# Nanobody design review: flagellar secretion chaperone FliS

The target is the flagellar secretion chaperone FliS from Eubacteriales: MLENPYQQYKQISIMTASPGELTLMLYDGCLKQIGLANKFIDSHEKKNIALQKAQAILTELMSTLDMDYEISYNLFHMYEFIFRLLVHANIKNSKEDLDHASALLSDLRQAWAETVNKHRRGLHNDE

The starting nanobody, numbered sequentially along its chain: QVQLVESGGGLVQPGRSLRLSCAASGYTSNIILAAWYRQAPGKQRELVASILLDDTTNYADSVKGRFTISRDNGKNTVYLQMNSLKPEDTAVYYCNVGITGYWGQGTQVTVSS

Co-folded model of the target and the binder:
């Protein structure tokens, strides 16, 4: 069951010392590498290097999840799906799969960015 | 398990330099994301610098142009070169590697005449 991002971010923030800003940096890094893979789709070497970096970032995201939290199961499933899209995109030289992976990760990033900004400002205390 | 040991702090005069090190053990050979934070007395811990596996860096505005984060994957070590130090840089500095939930003891940096 998915909770709203603010509640889920709050749970993660309380239980870890790694605030959502580091997670946003990983998302941005991953999106950058997917974009490079798309740009270099016709260069097997450059595309593969970019996708290997994007996959390493997704593996890091998955490895840092605290599975005691319900949101972590949903995030793990989503990260794993995006990872598989990148693997298939690399094998099939598929821009469609890269675009799909980028769109999903961008949606996750937007949700996290909104939650991180509200938490940092403290504007939503006791709402 | 990842273990982090920060070192390189000390007492220095304004305008001088220090180089902080963070040795990570129990980690894979590639550091995906590393960051330095600092906490001054009575203040919240703040992000100072970060570096991603593609060497993309980010810096707090207060340290841009003076601090440089770097890494050596062969030694599983992250560095913070701090030049032109100011009294407001006085803090305990902590590293974080791989978005771990642990904070070490940190290393004290004191900039004072």
């Amino acid at each position: 069951m998915l909770e709203n991002p603010y509640q889920q971010y709050k749970q993660i923030s309380i239980m870890t010392a790694s605030p959502g800003e580091l997670t946003l940096m990983l998302y941005d890094g991953c999106l950058k590498q997917i974009g490079l893979a798309n740009k270099f789709i016709d260069s097997h070497e450059k595309k593969n290097i970019a996708l290997q970096k994007a996959q390493a970032i997704l593996t890091e995201l998955m490895s840092t999840l605290d599975m005691d939290y319900e949101i972590s199961y949903n995030l793990f499933h989503m990260y794993e799906f995006i990872f598989r899209l990148l693997v298939h995109a690399n094998i099939k030289n598929s821009k469609e799969d890269l675009d799909h992976a980028s769109a999903l990760l961008s949606d996750l990033r937007q949700a996290w960015a909104e939650t991180v900004n509200k938490h940092r400002r403290g504007l939503h205390n006791d709402e | 398990q990842v273990q982090l040991v920060e070192s390189g702090g000390g007492l220095v005069q304004p305008g001088r330099s220090l180089r902080l090190s963070c040795a990570a053990s129990g980690y894979t050979s590639n550091i995906i994301l590393a960051a330095w934070y600092r906490q001054a007395p009575g203040k919240q811990r703040e992000l100072v610098a970060s570096i991603l596996l593609d060497d993309t860096t980010n810096y707090a505005d207060s340290v841009k142009g003076r601090f440089t984060i770097s890494r050596d994957n062969g030694k599983n070590t992250v560095y913070l070169q701090m030049n032109s130090l100011k009294p407001e840089d006085t803090a305990v500095y902590y590293c974080n590697v791989g978005i771990t939930g642990y904070w070490g003891q940190g290393t004290q940096v004191t900039v004072s005449s």

All structures and effects on binding here are a prediction model's estimates, and none has been measured.

## CDR3 beside the target's Glu60

The first mutant carries G98R in CDR3, where Gly98 only grazes the target's Glu60 and Thr64. I read the prediction as a gain for binding, and this mutant becomes the incumbent. Arg98 forms a hydrogen bond to the target's Ser63, so the benefit probably comes from placing a polar side chain where glycine offers none.

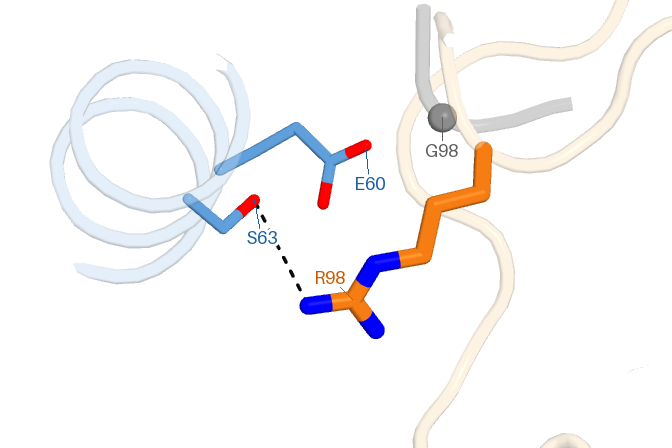
G98R near the target's Glu60 and Ser63, with the old residue in gray, the new side chain in orange and target residues in blue. Dashes in these pictures mark polar contacts in a single prediction; the discussion ignores those that don't recur across predictions.

## The hydrophobic patch around the target's Leu22 and its borders

L33W and L53F come together. Leu33 in CDR1 rests on the target's Leu22 and Leu26, and Leu53 in CDR2 lies against its Lys53 and Ile57. What follows is a large predicted impairment, and the model finds no reliable placement for the binder. Either aromatic ring could be too bulky for a space that suits leucine.

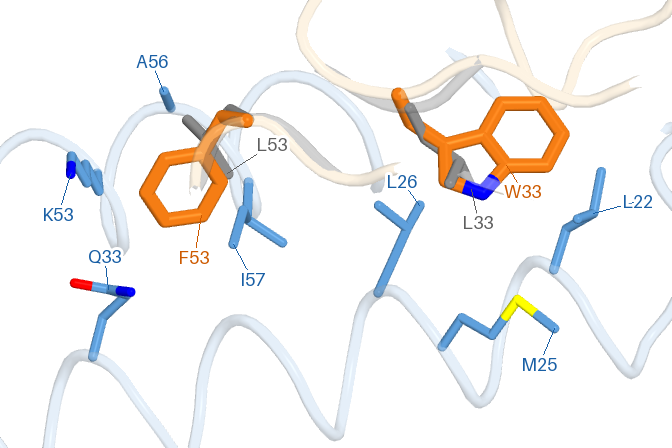
L33W and L53F overlaid on the earlier pose, with target residues including Leu22, Leu26, Lys53 and Ile57.

Another mutant pairs L33E with G101P. Leu33 covers the target's Leu22 and Leu26, while Gly101 in CDR3 shares a backbone hydrogen bond with its Ala17. The pair makes the binder bind far worse in the model, with no dependable docking. Glutamate would bury a charge among leucines, and proline restricts the backbone and lacks an amide hydrogen, so both are plausible causes.

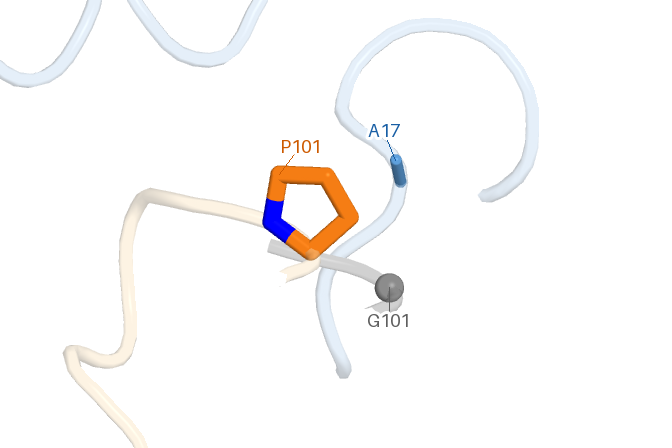
G101P overlaid on the earlier pose, beside the target's Ala17.

L52F and T100R alter lightly engaged positions: Leu52 in CDR2 skims the target's Met25, Leu26 and Gly29, and Thr100 in CDR3 skims its Ala17. According to the prediction, this mutant binds far worse than the incumbent. Its position on the target is uncertain. Both side chains grow, and light contact may not mean spare room, though their effects cannot be separated.

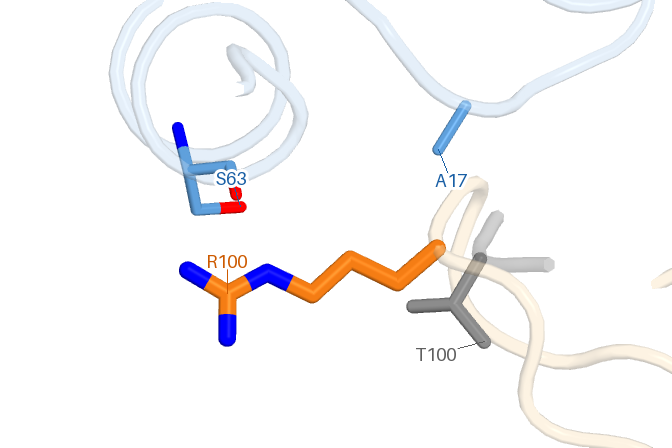
T100R overlaid on the earlier pose, near the target's Ala17 and Ser63.

A35F replaces a CDR1 alanine that just reaches the target's Leu22. The computed outcome is a binder likely far looser than the incumbent, without a convincing bound arrangement. As the only substitution, the phenylalanine is responsible. I infer that its ring crowds the target or neighbouring binder side chains.

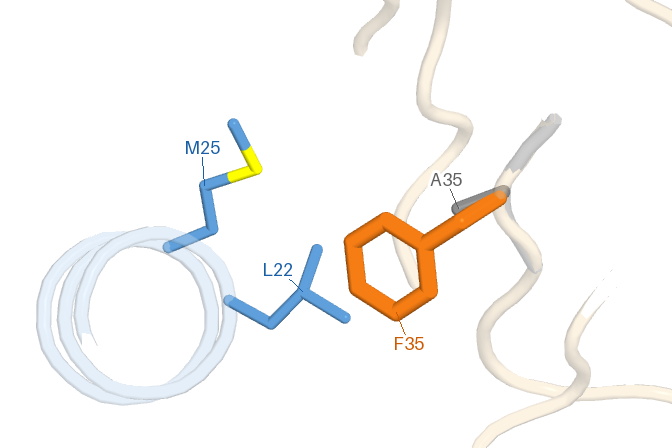
A35F overlaid on the earlier pose, with the target's Leu22 and Met25.

L33A and I99V shorten Leu33, which meets the target's Leu22 and Leu26, and CDR3's Ile99, which meets its Ser18, Leu22, Leu26 and Thr64. Assessed for binding, the mutant is predicted to hold much less strongly than the incumbent. No trustworthy complex emerges. Both substitutions remove carbon from the same patch, which may leave it underfilled.

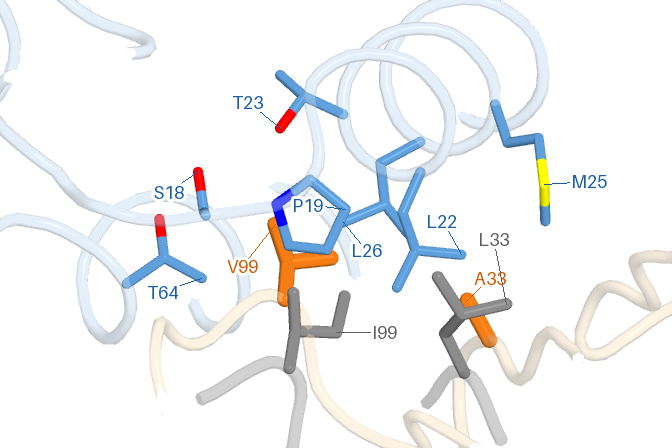
L33A and I99V, with target residues including Ser18, Leu22, Leu26 and Thr64.

L33V on its own trims the binder side chain lying over the target's Leu22 and Leu26. I take the modelled result as a loss for binding. Val33 keeps Leu26 but gives up Leu22, and the binder's framework Tyr37 loses its hydrogen bond to the target's Glu21. Valine has suitable chemistry but seems too short to span the patch.

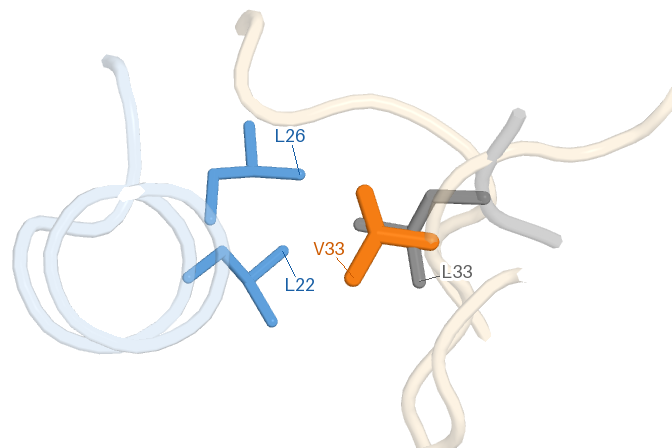
L33V beside the target's Leu22 and Leu26.

I32F and N58V are combined. Ile32 in CDR1 sits against the target's Ile57 and Glu60, while Asn58 in CDR2 brushes its Met25. A severe impairment of predicted binding follows, and the model cannot settle on a docking. A ring may fit poorly in the isoleucine's place, but the valine could also contribute. The incumbent still carries only G98R.

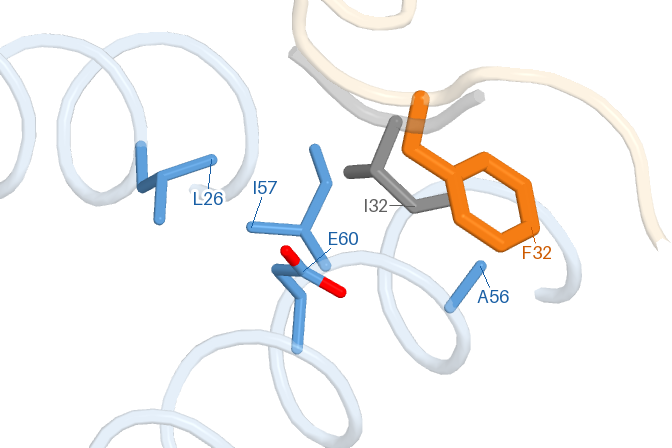
I32F overlaid on the earlier pose, with the target's Leu26, Ala56, Ile57 and Glu60.

## The CDR3 contact surface

R98N replaces the binder arginine that hydrogen-bonds to the target's Ser63. This substitution makes the binder bind better in the prediction, and it enters the incumbent. Asn98 lies against the target's Glu60 and gives up the Ser63 bond. A compact polar residue may fit this spot more closely, with less flexibility to lose on binding than arginine.

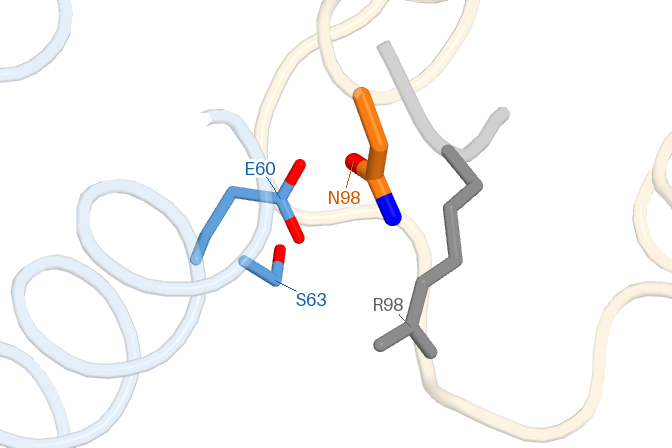
R98N with the target's Glu60 and Ser63.

I99L moves the branch point of a binder side chain that now contacts the target's Leu22, Leu26 and Thr64. According to the model, the mutant binds worse than the incumbent. Leu99 keeps those partners and also reaches the target's Ser18, so the contacts do not explain the decline. Isoleucine's branching close to the backbone may suit the loop better.

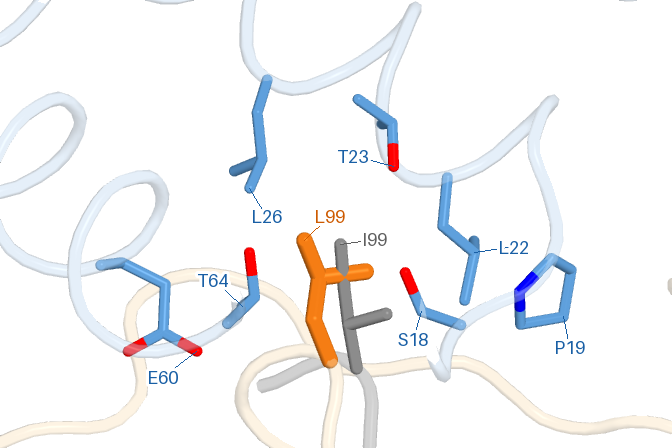
I99L among target residues including Ser18, Leu22, Leu26 and Thr64.

N96Y enlarges a CDR3 residue that touches the target's Leu22. The predicted outcome is a binder likely on par with the incumbent, so Asn96 stays. Tyr96 extends across the target's Ser18 and Pro19 as well as Leu22. There appears to be room for a ring, but the added contact brings no evident benefit.

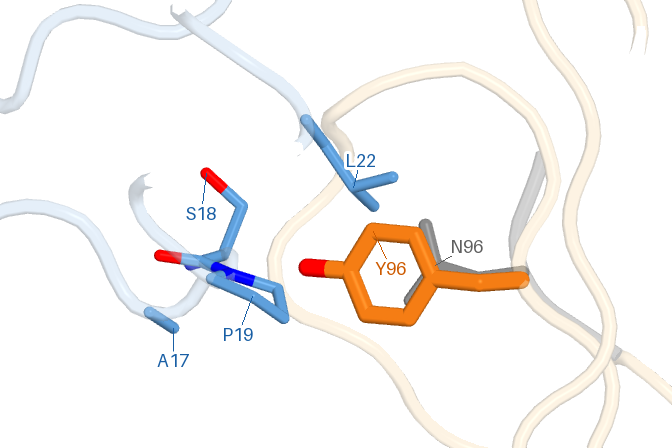
N96Y with the target's Ala17, Ser18, Pro19 and Leu22.

## CDR1 and CDR2 against the target's helices

L33I arrives with N58Y. In the incumbent, Leu33 contacts the target's Leu22, Met25 and Leu26, and Asn58 has only a glancing contact with Met25. On computed binding, the mutant holds more strongly than the incumbent, and both substitutions are carried forward.

Ile33 keeps the same partners, and Tyr58 settles against Met25. Nearby contacts shift too: the binder's Ala35 now engages Leu22 and its Leu52 engages Met25, while its Tyr37, Ser50 and Asn96 lose their hold on Glu21, Met25 and Leu22, respectively. Aromatic rings pair well with methionine, and the patch may be more snugly covered, but neither substitution can be credited alone.

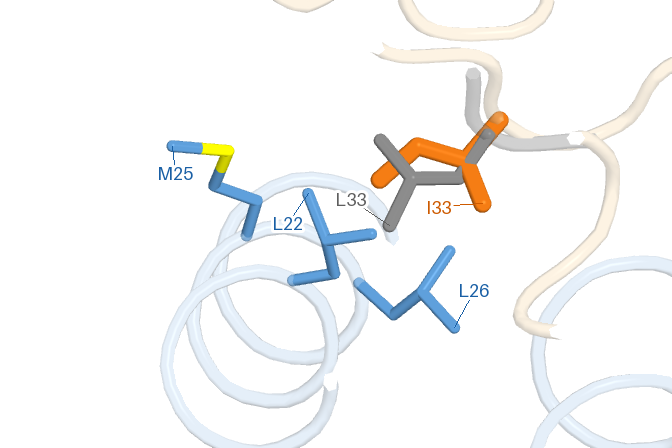
L33I with the target's Leu22, Met25 and Leu26.

I32L swaps isomers in CDR1, where Ile32 nestles against the target's Ala56, Ile57 and Glu60. As I read the prediction, this is a large loss for binding. Leu32 retains Ala56 and Glu60 but no longer meets Ile57. Since size and hydrophobicity hardly change, the site probably selects for isoleucine's shape, which would also fit the result with phenylalanine.

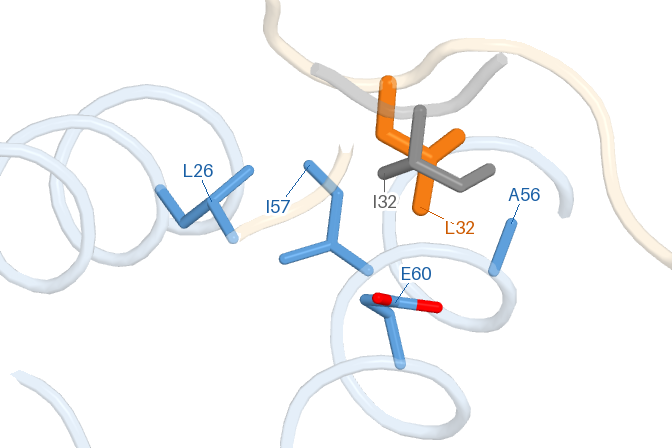
I32L with the target's Leu26, Ala56, Ile57 and Glu60.

## The polar edges and the neighbouring patch

N98R returns arginine to the binder position where Asn98 lies against the target's Glu60, now alongside Ile33 and Tyr58. The predicted consequence is impaired binding. Arg98 again hydrogen-bonds to the target's Ser63 in place of the Glu60 contact. Asparagine is thus preferred in both backgrounds, suggesting that close fit is worth more here than that bond.

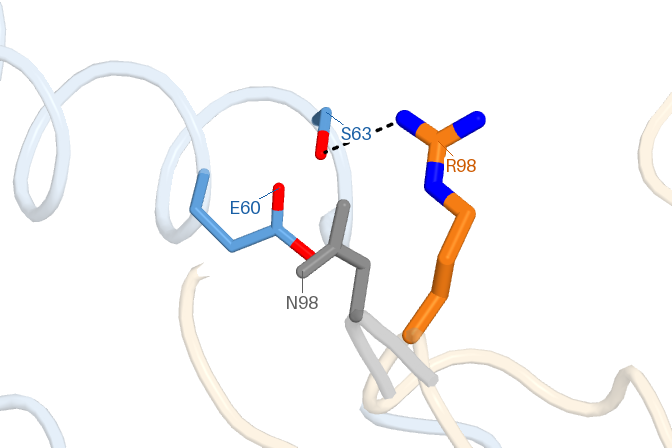
N98R beside the target's Glu60 and Ser63.

G101D adds a charge in CDR3, at a glycine that has no persistent target contact in the incumbent. It leaves the binder binding about the same in the model, and is not kept. Asp101 finds no lasting partner either, so its carboxylate presumably stays in solvent.

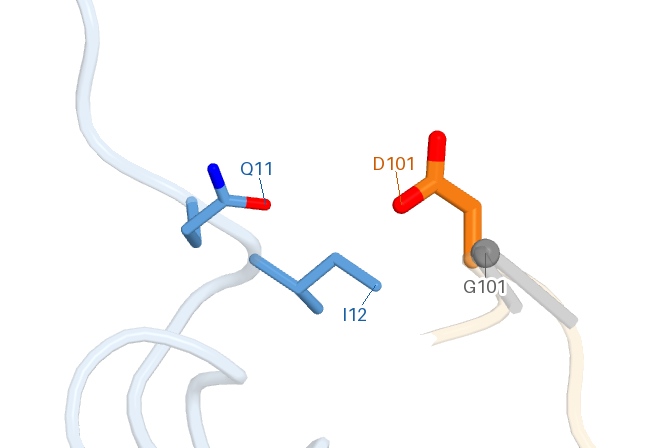
G101D with the target's Gln11 and Ile12.

D54N and Y58M both fall in CDR2. Asp54 forms a salt bridge with the target's Lys32 and a hydrogen bond to its Gln33, while Tyr58 covers its Met25. The prediction has this mutant binding far worse than the incumbent, with no well-defined placement. Asparagine cannot form the salt bridge and methionine lacks tyrosine's flat face, so either loss could matter.

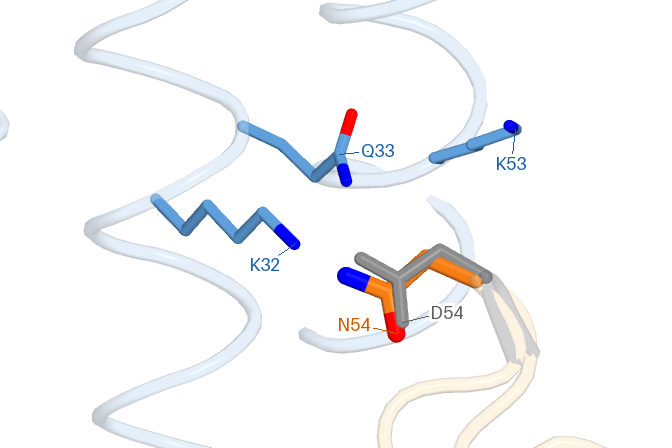
D54N overlaid on the earlier pose, with the target's Lys32, Gln33 and Lys53.

I33L and N98G restore starting residues in the binder. Ile33 spans the target's Leu22, Met25 and Leu26, and Asn98 meets its Glu60. The modelled outcome is a binder likely looser than the incumbent. Leu33 holds Leu22 and Leu26 but misses Met25, and Gly98 only grazes Leu22. The earlier results at position 98 suggest that glycine costs something, leaving the separate value of Ile33 unresolved.

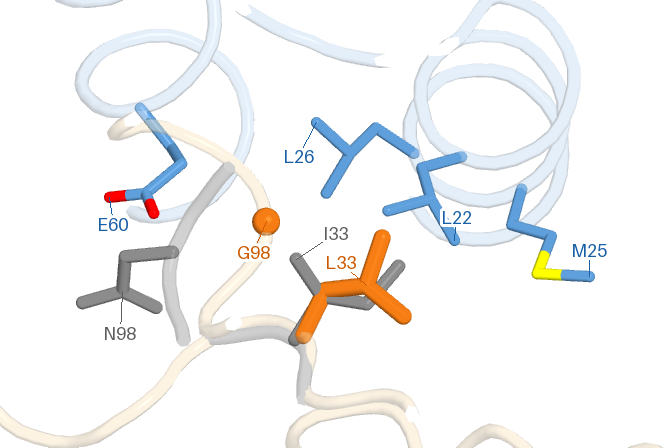
I33L and N98G with the target's Leu22, Met25, Leu26 and Glu60.

D54Y replaces the binder aspartate that pairs with the target's Lys32 and Gln33. Judged on predicted binding, the mutant holds far less strongly than the incumbent, and the model cannot place it with confidence. Tyrosine removes the charge and adds bulk. Taken with the mutant containing D54N, this points to a need for a small acidic side chain, although charge alone is never isolated.

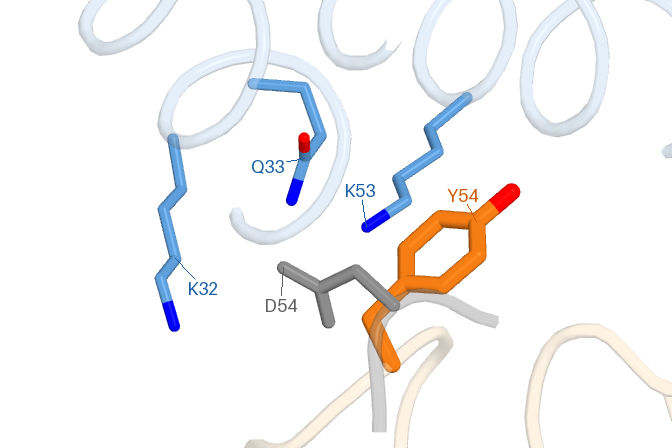
D54Y overlaid on the earlier pose, with the target's Lys32, Gln33 and Lys53.

## The whole interface

The best design carries L33I, N58Y and G98N relative to the start. It is predicted to bind far better than the starting nanobody, with a confidently modelled interface.

Its sequence is: QVQLVESGGGLVQPGRSLRLSCAASGYTSNIIIAAWYRQAPGKQRELVASILLDDTTYYADSVKGRFTISRDNGKNTVYLQMNSLKPEDTAVYYCNVNITGYWGQGTQVTVSS

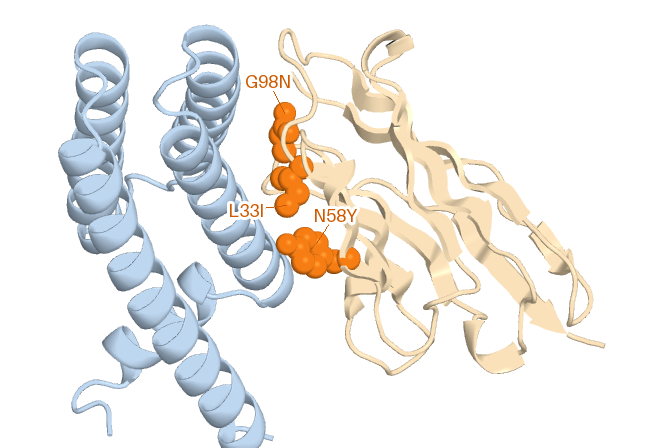
The final complex, with the target in pale blue, the binder in pale orange and side chains that differ from the start as orange spheres.

The predictions favor closely fitted hydrophobic cover over the target's helical patch of Leu22, Met25 and Leu26. The binder's Ile33 spans it, and Ile99 covers both leucines while reaching the target's Pro19 and Thr64. Position 33 appears to need an aliphatic side chain larger than valine, and position 99 prefers isoleucine to leucine. Around them, the binder's small Ala35 and framework Tyr37 meet Leu22, its Leu52 and Tyr58 meet Met25, and its Leu47 meets Glu21.

Along the target's Lys53 to Glu60 stretch, the predictions favor isoleucine at binder position 32 against Ala56, Ile57 and Glu60, and compact, polar asparagine at 98 beside Glu60. The binder's Leu53 adds cover over Lys53 and Ile57. At the target's Lys32 and Gln33, they favor keeping the binder's Asp54, with its Thr56 also hydrogen-bonding to Lys32.

The clearest substitutions to avoid, on predicted binding, are I32L, A35F and D54Y, followed by L33V and I99L. Added bulk at binder positions 33, 52, 53 and 100, a charge at 33 and proline at 101 are suspect, though seen only in paired substitutions. Tyrosine at 96 and aspartate at 101 are tolerated without a predicted gain.